Fitting a helical minibinder to a META domain-containing protein

How can a helix grip a sheet that offers small glycines and bulky hydrophobic side chains, with charged groups close by? That is the problem posed by this site on the META domain-containing protein of Fibrisoma montanum. Every structure and binding effect described here comes from computation, not experiment.

The target sequence: MAMKLNLYIVMKTLFVPVRSRSRLINRLAYSLTALLVAGMLWACNKNDTVAPSSVDTVALKNMRASFNALEGEWLLTNFRRTPLTPDLQNKATLILTKKAEDALQIGGRSFVNWYGGSFRLDETKGLVVSTEPIISTLMAGTPEQMDAESRHVNGLEQITYFELTADNQLNLYLGDRNDPATEVIICTKK

The starting binder, 65 residues long: DEKFRKIVNELMPEVEASGNSKASAQFIDVLIQFHKVLKSKGEEAKKNRKELRKLIKKLEKELAQ

Co-folded model of the target and the binder:
């Protein structure tokens, strides 16, 4: 997210992104008659402060080797840095569908809203959101649910790497995988 | 486009009630395509609407099983 900038003003004729957290957006979502564009501009922070780290060749090779095994339905069990309360664990879904050799569709029901997007393997950046931002519906939930959903959906825009463990756990790294401060979405096979 | 929004809103609870992972994946396809319709104009929008109708029919068929 472009931190100091105002949010996605340009989309005034469409649904406002969930990240704007406007009260107007919340009212529209209450009626269940909304479709939301989560337009994180690929502002890419790409040069906001620090250049994105590239993925090394070993990491890329490992991801390619397990890419097909990602397909299926996963439950969001927890976040590594900002844990979910027990009542939110294993409630949100991630449905991964292979669309091409190096491309996945990701989507599901987050904590309140349905969401969808496309990921691809990039030779330099690792696992990244494709050219279109992740979109979601616009329904209102409790503040706790909305916060968790924001961390989930907005976090996915920062993905760089995944790790599939031997016990059917999927770790999605939302930044530099070598940085212990990087958030991780921890998923369990449904 | 308001017609599509109503259809999507009607399908959402049916998909949720189904517990069907395939229907859920197809609903995600519908949402993504609907967003493409809303972002496009002219001939591109016409093509995107045609594709959206196909995806909606596919989902409705899956839910009817």
């Amino acid at each position: 997210m472009a931190m100091k900038l105002n949010l996605y003003i340009v989309m005034k004729t469409l649904f406002v992104p969930v990240r704007s957290r406007s009260r107007l957006i919340n009212r529209l979502a209450y009626s269940l008659t909304a479709l939301l564009v989560a337009g994180m501009l690929w502002a890419c922070n790409k040069n906001d402060t620090v250049a994105p780290s590239s993925v090394d060749t070993v990491a890329l090779k490992n991801m390619r080797a397990s890419f097909n095994a990602l397909e299926g339905e996963w439950l969001l069990t927890n976040f590594r840095r900002t844990p979910l309360t027990p009542d939110l664990q294993n409630k949100a879904t991630l449905i991964l569908t292979k669309k091409a050799e190096d491309a996945l569709q990701i989507g599901g029901r987050s904590f309140v809203n349905w969401y969808g997007g496309s990921f691809r393997l990039d030779e330099t950046k690792g696992l990244v959101v494709s050219t279109e931002p992740i979109i979601s519906t616009l329904m209102a939930g409790t503040p706790e649910q909305m916060d968790a959903e924001s961390r989930h959906v907005n976090g996915l825009e920062q993905i760089t790497y995944f790790e599939l463990t031997a016990d059917n756990q999927l770790n999605l790294y939302l930044g530099d995988r070598n940085d212990p401060a990087t958030e991780v979405i921890i998923c369990t096979k449904k | 486009d308001e017609k599509f929004r109503k259809i999507v809103n009607e399908l959402m609870p049916e998909v949720e009630a189904s517990g069907n992972s395939k229907a859920s994946a197809q609903f995600i396809d519908v949402l993504i395509q609907f967003h493409k319709v809303l972002k496009s104009k002219g001939e591109e929008a016409k093509k995107n609407r045609k594709e959206l109708r196909k995806l909606i029919k596919k989902l409705e068929k899956e839910l009817a099983q």

At the outset, the binder's first helix lies against the target's Trp114 and Met139. Its second helix crosses the strands bearing the target's Ile95, Gln105, Gly107 and Gly116, and reaches Ile135 in a loop. Each step mutates the working design, the best so far. Mutations always refer to the binder.

1. What do Ser21Thr and Ile32Leu do in the second helix? Predicted affinity rises, and both enter the working design. Thr21 keeps the hydrogen bond to the target's Glu73 and adds packing against it, while Leu32 covers the target's Gln105, Gly116 and Ile135 as isoleucine did. The binder also resettles, bringing its Phe34 against the target's Phe15. A closer fit may explain the gain, but neither mutation can be credited alone.

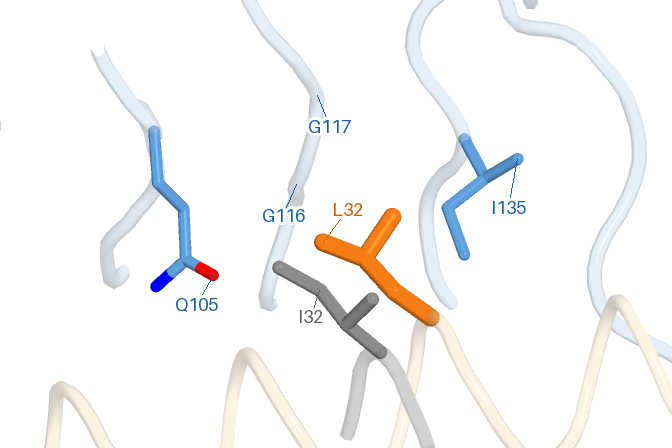
Ile32Leu beside the target's Gln105, Gly116 and Ile135, with the old side chain gray, the new one orange and target residues blue. These views use one predicted model apiece and draw its polar contacts as dashes; the text follows the consensus of the predictions, so the two can differ.

2. How do Asp29Thr and Leu32Ser fare? The predicted effect is negative. Thr29 still hydrogen-bonds to the target's Gln105 but lacks the charge for a salt bridge with Lys99. Ser32 only grazes the target's Ile135, giving up leucine's broader coverage, and the binder's Phe34 leaves the target's Phe15. Lost charge pairing and lost packing could both contribute.

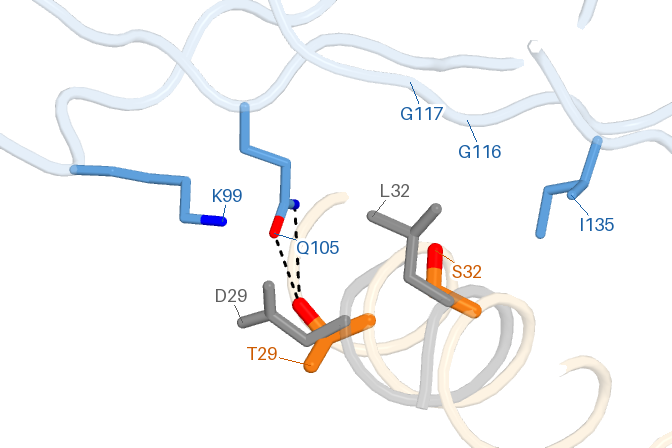
Leu32Ser and Asp29Thr with the target's Lys99, Gln105 and Ile135.

3. What follows from Ile28Val and Leu31Phe, about a helical turn apart? Predicted affinity falls sharply. The shorter Val28 keeps the target's Gly107 and meets Trp114, but leaves Ile95 and Gln105. Phe31 retains leucine's contact with the target's Phe15 and adds Tyr115 and Ile135. Extra contacts evidently need not help, and the rigid ring may fit awkwardly here.

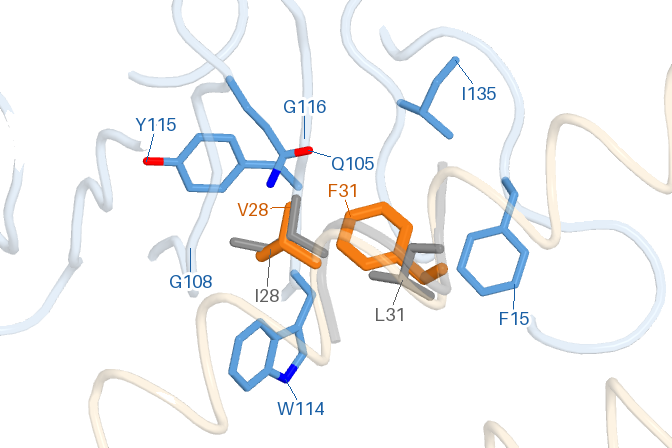
Ile28Val and Leu31Phe among the target's Phe15, Gln105, Trp114, Tyr115 and Ile135.

4. Do Arg5Val and Leu31Met make a difference? Predicted affinity is about the same, so the working design stands. In the first helix, Arg5 only brushed the target's Leu14, and valine finds no lasting partner. As the binder moves, Met31 trades the target's Phe15 for Met11, Trp114 and Tyr115. A flexible chain may adapt to this space more readily than a ring.

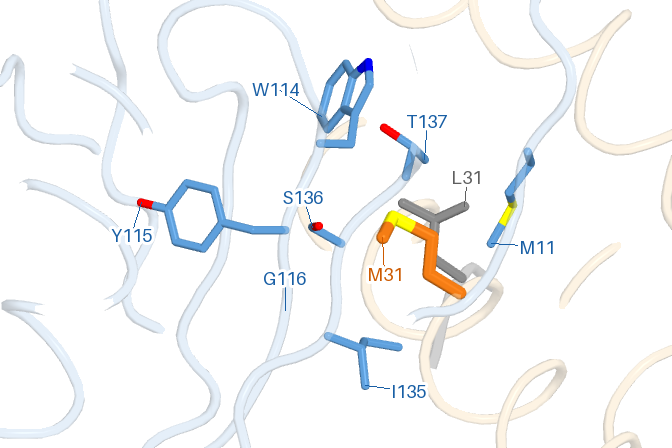
Leu31Met near the target's Met11, Trp114 and Tyr115.

5. What happens with Thr21Arg and Ser24Phe, early in the second helix? The pair is strongly disfavored by the calculation. Arg21 loses threonine's hydrogen bond and hardly reaches the target's Glu73, despite their opposite charges. Phe24 touches the target's Ile95 as well as serine's partner, Trp114. Its bulk may displace the neighbors, since the binder's Glu16 loses its hydrogen bond to Trp114 and its Ile28 parts from Ile95.

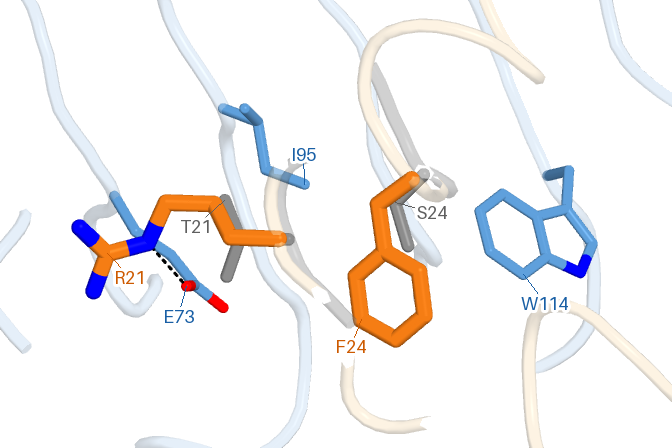
Ser24Phe and Thr21Arg with the target's Glu73, Ile95 and Trp114.

6. What about Val15Leu in the first helix and His35Met in the second? The variant is far inferior by the score. Leu15 rests on the target's Trp114 just as valine did, and Met35 takes over histidine's contact with the target's Ile135. The binder sits differently, but these contacts do not explain the loss.

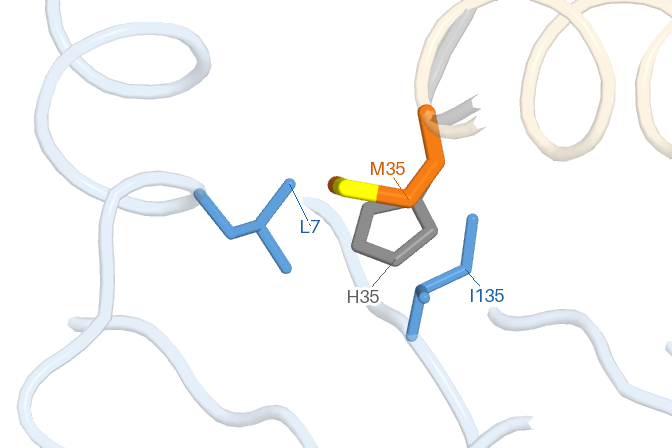
His35Met near the target's Leu7 and Ile135, with the old binder overlaid on the new pose.

7. Where do Ser24Ile and Ile28Ser lead? Predicted affinity is much lower. Ile24 spreads from the target's Trp114 onto Ile95 and Gly108. Ser28 hydrogen-bonds to the target backbone at Gly108 and Tyr115, replacing isoleucine's packing against Ile95, Gln105 and Gly107. Such bonds may be poor compensation for a buried hydrophobic group. As in step 5, a larger residue at 24 coincides with loss of the hydrogen bond from the binder's Glu16 to the target's Trp114.

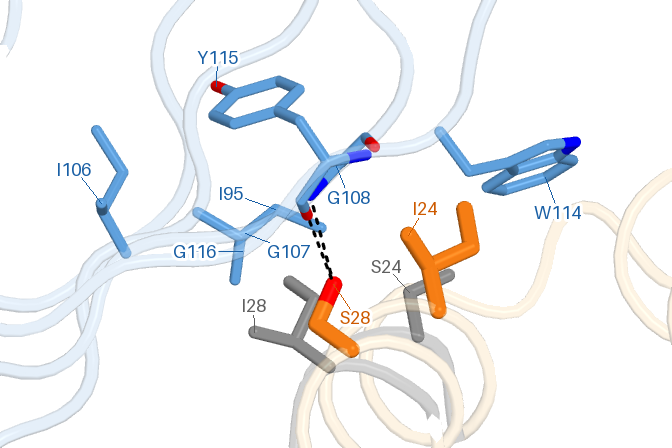
Ile28Ser and Ser24Ile among the target's Ile95, Gly108, Trp114 and Tyr115.

8. How does the design respond to Glu10Arg and Ile28Val? The predicted effect is neutral, and neither is kept. Position 10, in the first helix, makes no persistent target contact with either charge. Val28 exchanges the target's Ile95 for Trp114 while holding Gln105 and Gly107. Valine thus seems tolerable, which suggests that the loss in step 3 came from Leu31Phe or from that particular combination.

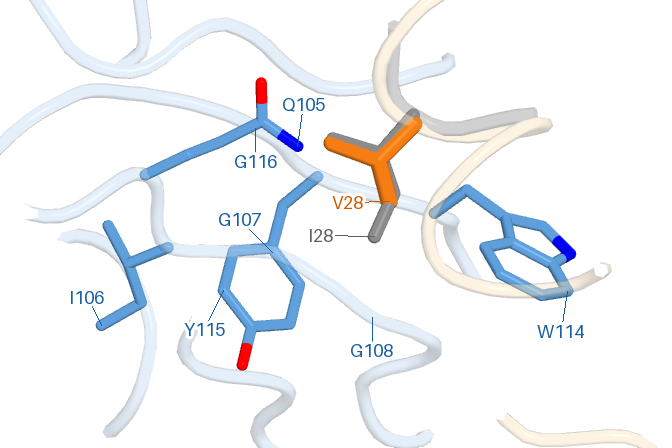
Ile28Val beside the target's Gln105, Gly107 and Trp114.

9. What is the effect of Arg5Asp and Phe27Asp? Predicted affinity falls steeply, and the model cannot place the binder reliably, so the new contacts are unknown. Arg5 had only a marginal contact, whereas Phe27, in the second helix, lay against the target's Trp114. Replacing that ring with a carboxylate, which is costly to bury, is the likelier cause, though not a proven one.

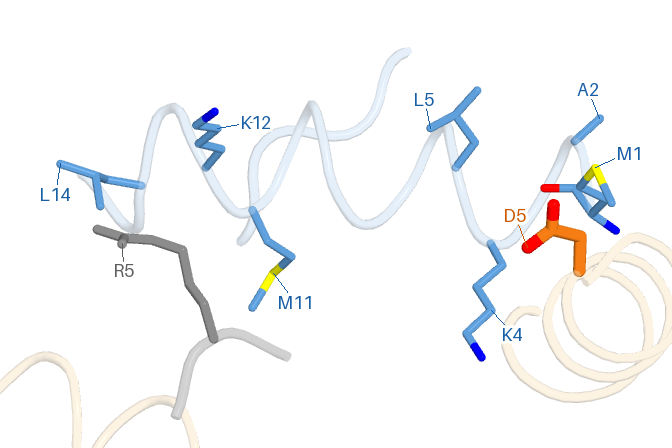
Arg5Asp near the target's Leu5 and Leu14, with the variant overlaid on the earlier design's pose.

10. What comes of Asn20Lys and Asp29Glu? The pair is favored by the calculation, and both join the working design. Position 20, in the loop before the second helix, engages the target neither before nor after. Glu29 keeps the salt bridge to the target's Lys99 but drops the hydrogen bond to Gln105, and the binder shifts. Glutamate's longer reach and greater helix propensity might help, although the contacts show no clear gain and Lys20 may contribute.

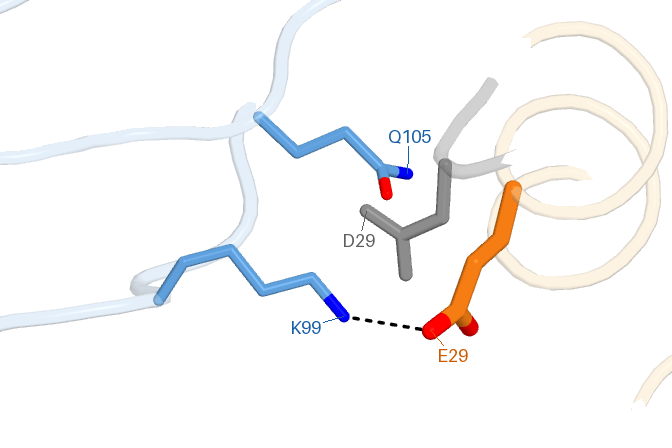
Asp29Glu with the target's Lys99 and Gln105.

11. How do Ala25Phe and Leu38Glu play out in the second helix? The predicted effect is strongly negative. Ala25 made a backbone hydrogen bond with the target's Gln105; Phe25 instead presses against Ile95, Thr97 and Gln105. Glu38 loses leucine's faint contact with the target's Tyr8. The ring may act as a wedge, because the binder's Ile28 leaves the target's Ile95 and Gln105, and the salt bridge to Lys99 breaks.

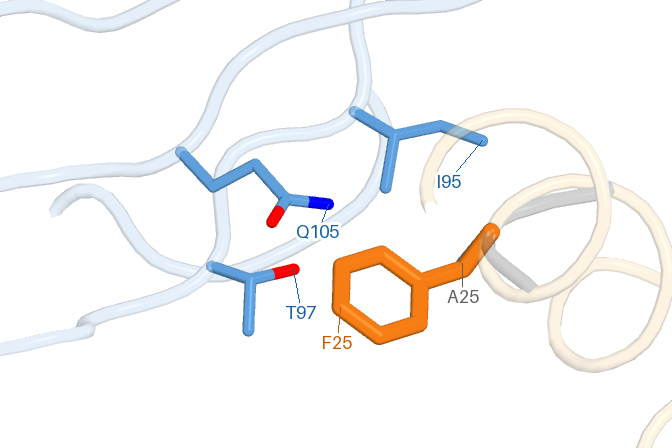
Ala25Phe against the target's Ile95, Thr97 and Gln105, with the old binder overlaid on the new pose.

12. Does anything change with Phe4Tyr in the first helix and Lys39Arg in the second? Predicted affinity holds level, and the working design stays. Neither position has a consistent target partner before or after, and each keeps its aromatic or basic character.

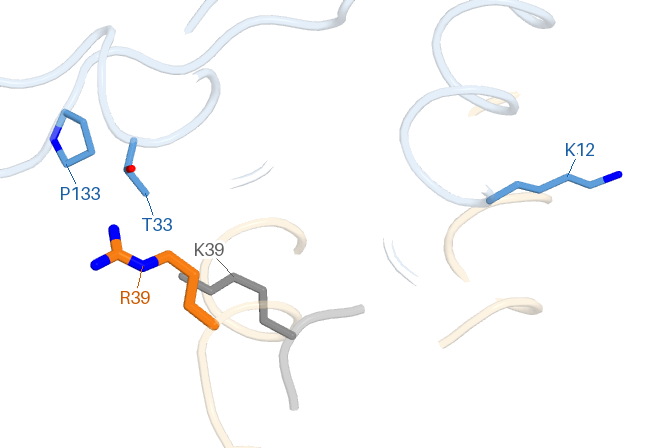
Lys39Arg with the target's Lys12, Thr33 and Pro133.

13. And Lys47Arg with Leu55Ile, in the third helix? The variant is about equal by the score and is not adopted. Old and new side chains alike stay clear of the target, so these conservative swaps probably leave the interface undisturbed.

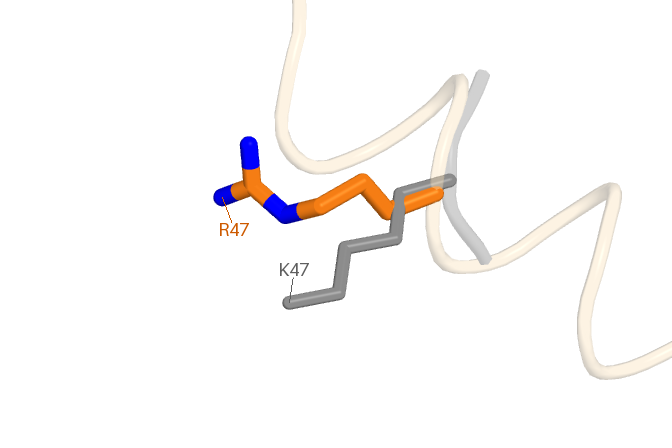
Lys47Arg, with no target residue close enough to be drawn.

14. What results from Ile28Val and Leu32Met? Predicted affinity is essentially unchanged, and neither is retained. Val28 again gives up the target's Ile95 and picks up Trp114. Met32 leaves the target's Gln105 for Gly117 while still covering Gly116 and Ile135. Both remain hydrophobic, which may be enough to preserve the fit over the glycines.

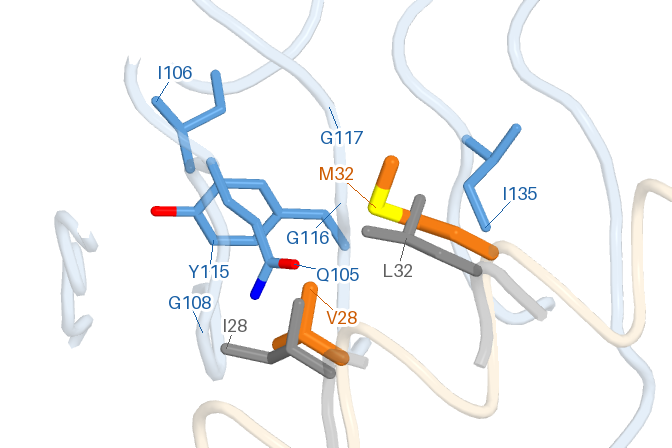
Ile28Val and Leu32Met over the target's Gln105, Gly116, Gly117 and Ile135.

15. How are Thr21Ile and Ile28Ala received? Predicted affinity is far lower. Ile21 still touches the target's Glu73 but has no hydroxyl to hydrogen-bond with it. Ala28 merely skims the target surface around Gln105, Gly107 and Gly108 that isoleucine covered, probably leaving it underfilled. The binder's Glu16 also loses its hold on the target's Trp114. Either mutation could be responsible.

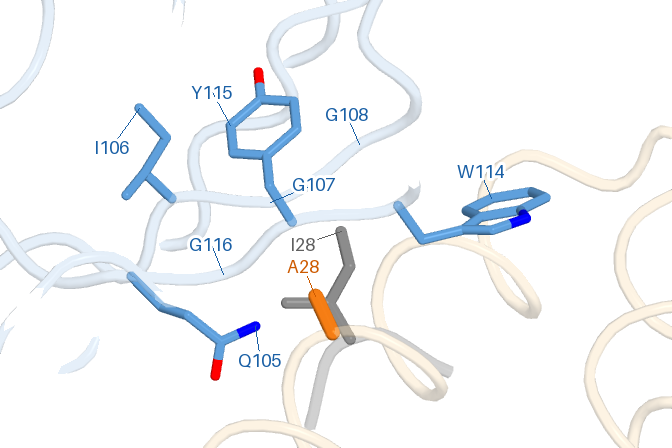
Ile28Ala above the target's Gln105, Gly107, Gly108 and Trp114.

16. What do Arg5Tyr and Phe27Tyr bring? The predicted effect is negligible, and the working design is unchanged. Tyr5 loses arginine's glancing contacts with the target's Leu5 and Tyr8. Although the binder moves, Tyr27 stays against the target's Trp114 as phenylalanine did. Set beside step 9, this suggests that the ring matters and an added hydroxyl is acceptable.

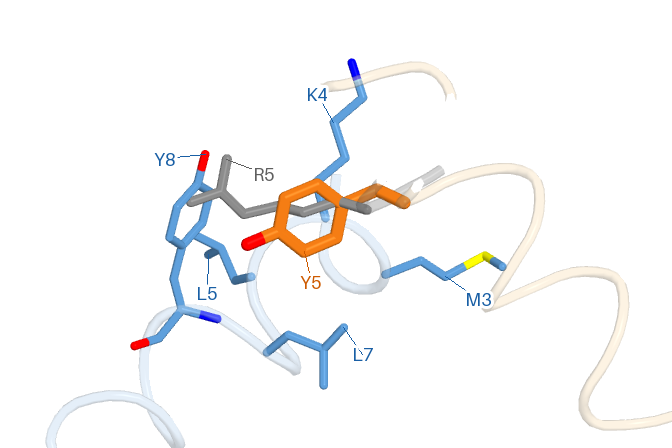
Arg5Tyr near the target's Leu5 and Tyr8.

The best design overall comes from step 10 and carries Asn20Lys, Ser21Thr, Asp29Glu and Ile32Leu. Its predicted affinity is higher than the starting binder's, and its interface is modelled with confidence.

The final sequence: DEKFRKIVNELMPEVEASGKTKASAQFIEVLLQFHKVLKSKGEEAKKNRKELRKLIKKLEKELAQ

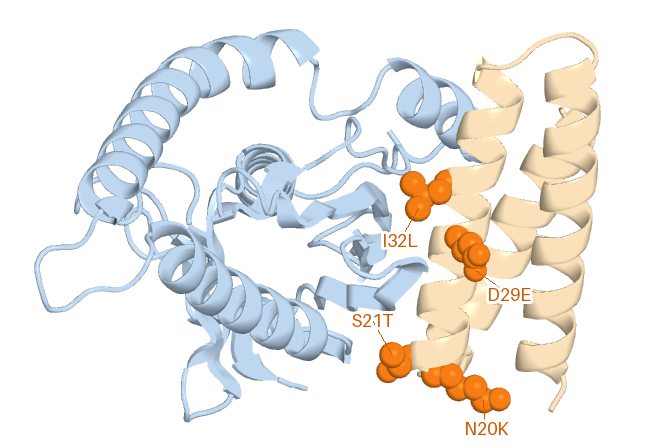
The whole final complex, with the target pale blue, the binder pale orange and side chains that differ from the start as orange spheres.

So what does this target want from a binder? The predictions favor surrounding the target's Trp114 with the binder's Met12, Val15, Glu16, Ser24 and an aromatic ring at 27. Over the glycine-rich strands, they favor medium-sized hydrophobic side chains: isoleucine or valine at binder position 28, and leucine or methionine at 32. The binder's His35 extends the contact with the target's Ile135. Around this core, the favored design pairs its Glu16 with the target's Arg109, its Thr21 hydroxyl with Glu73, and its Glu29 with Lys99.

The calculations argue against bulk at binder positions 24 and 25, phenylalanine at 31, aspartate at 27, serine or alanine at 28, serine at 32, and losing the hydroxyl at 21 or the acid at 29. Val15Leu with His35Met is also disfavored. Since all mutations came in pairs, these assignments remain inferences. Binder positions 4, 10, 39, 47 and 55 appear indifferent to the swaps tried, and position 5 accepts valine or tyrosine.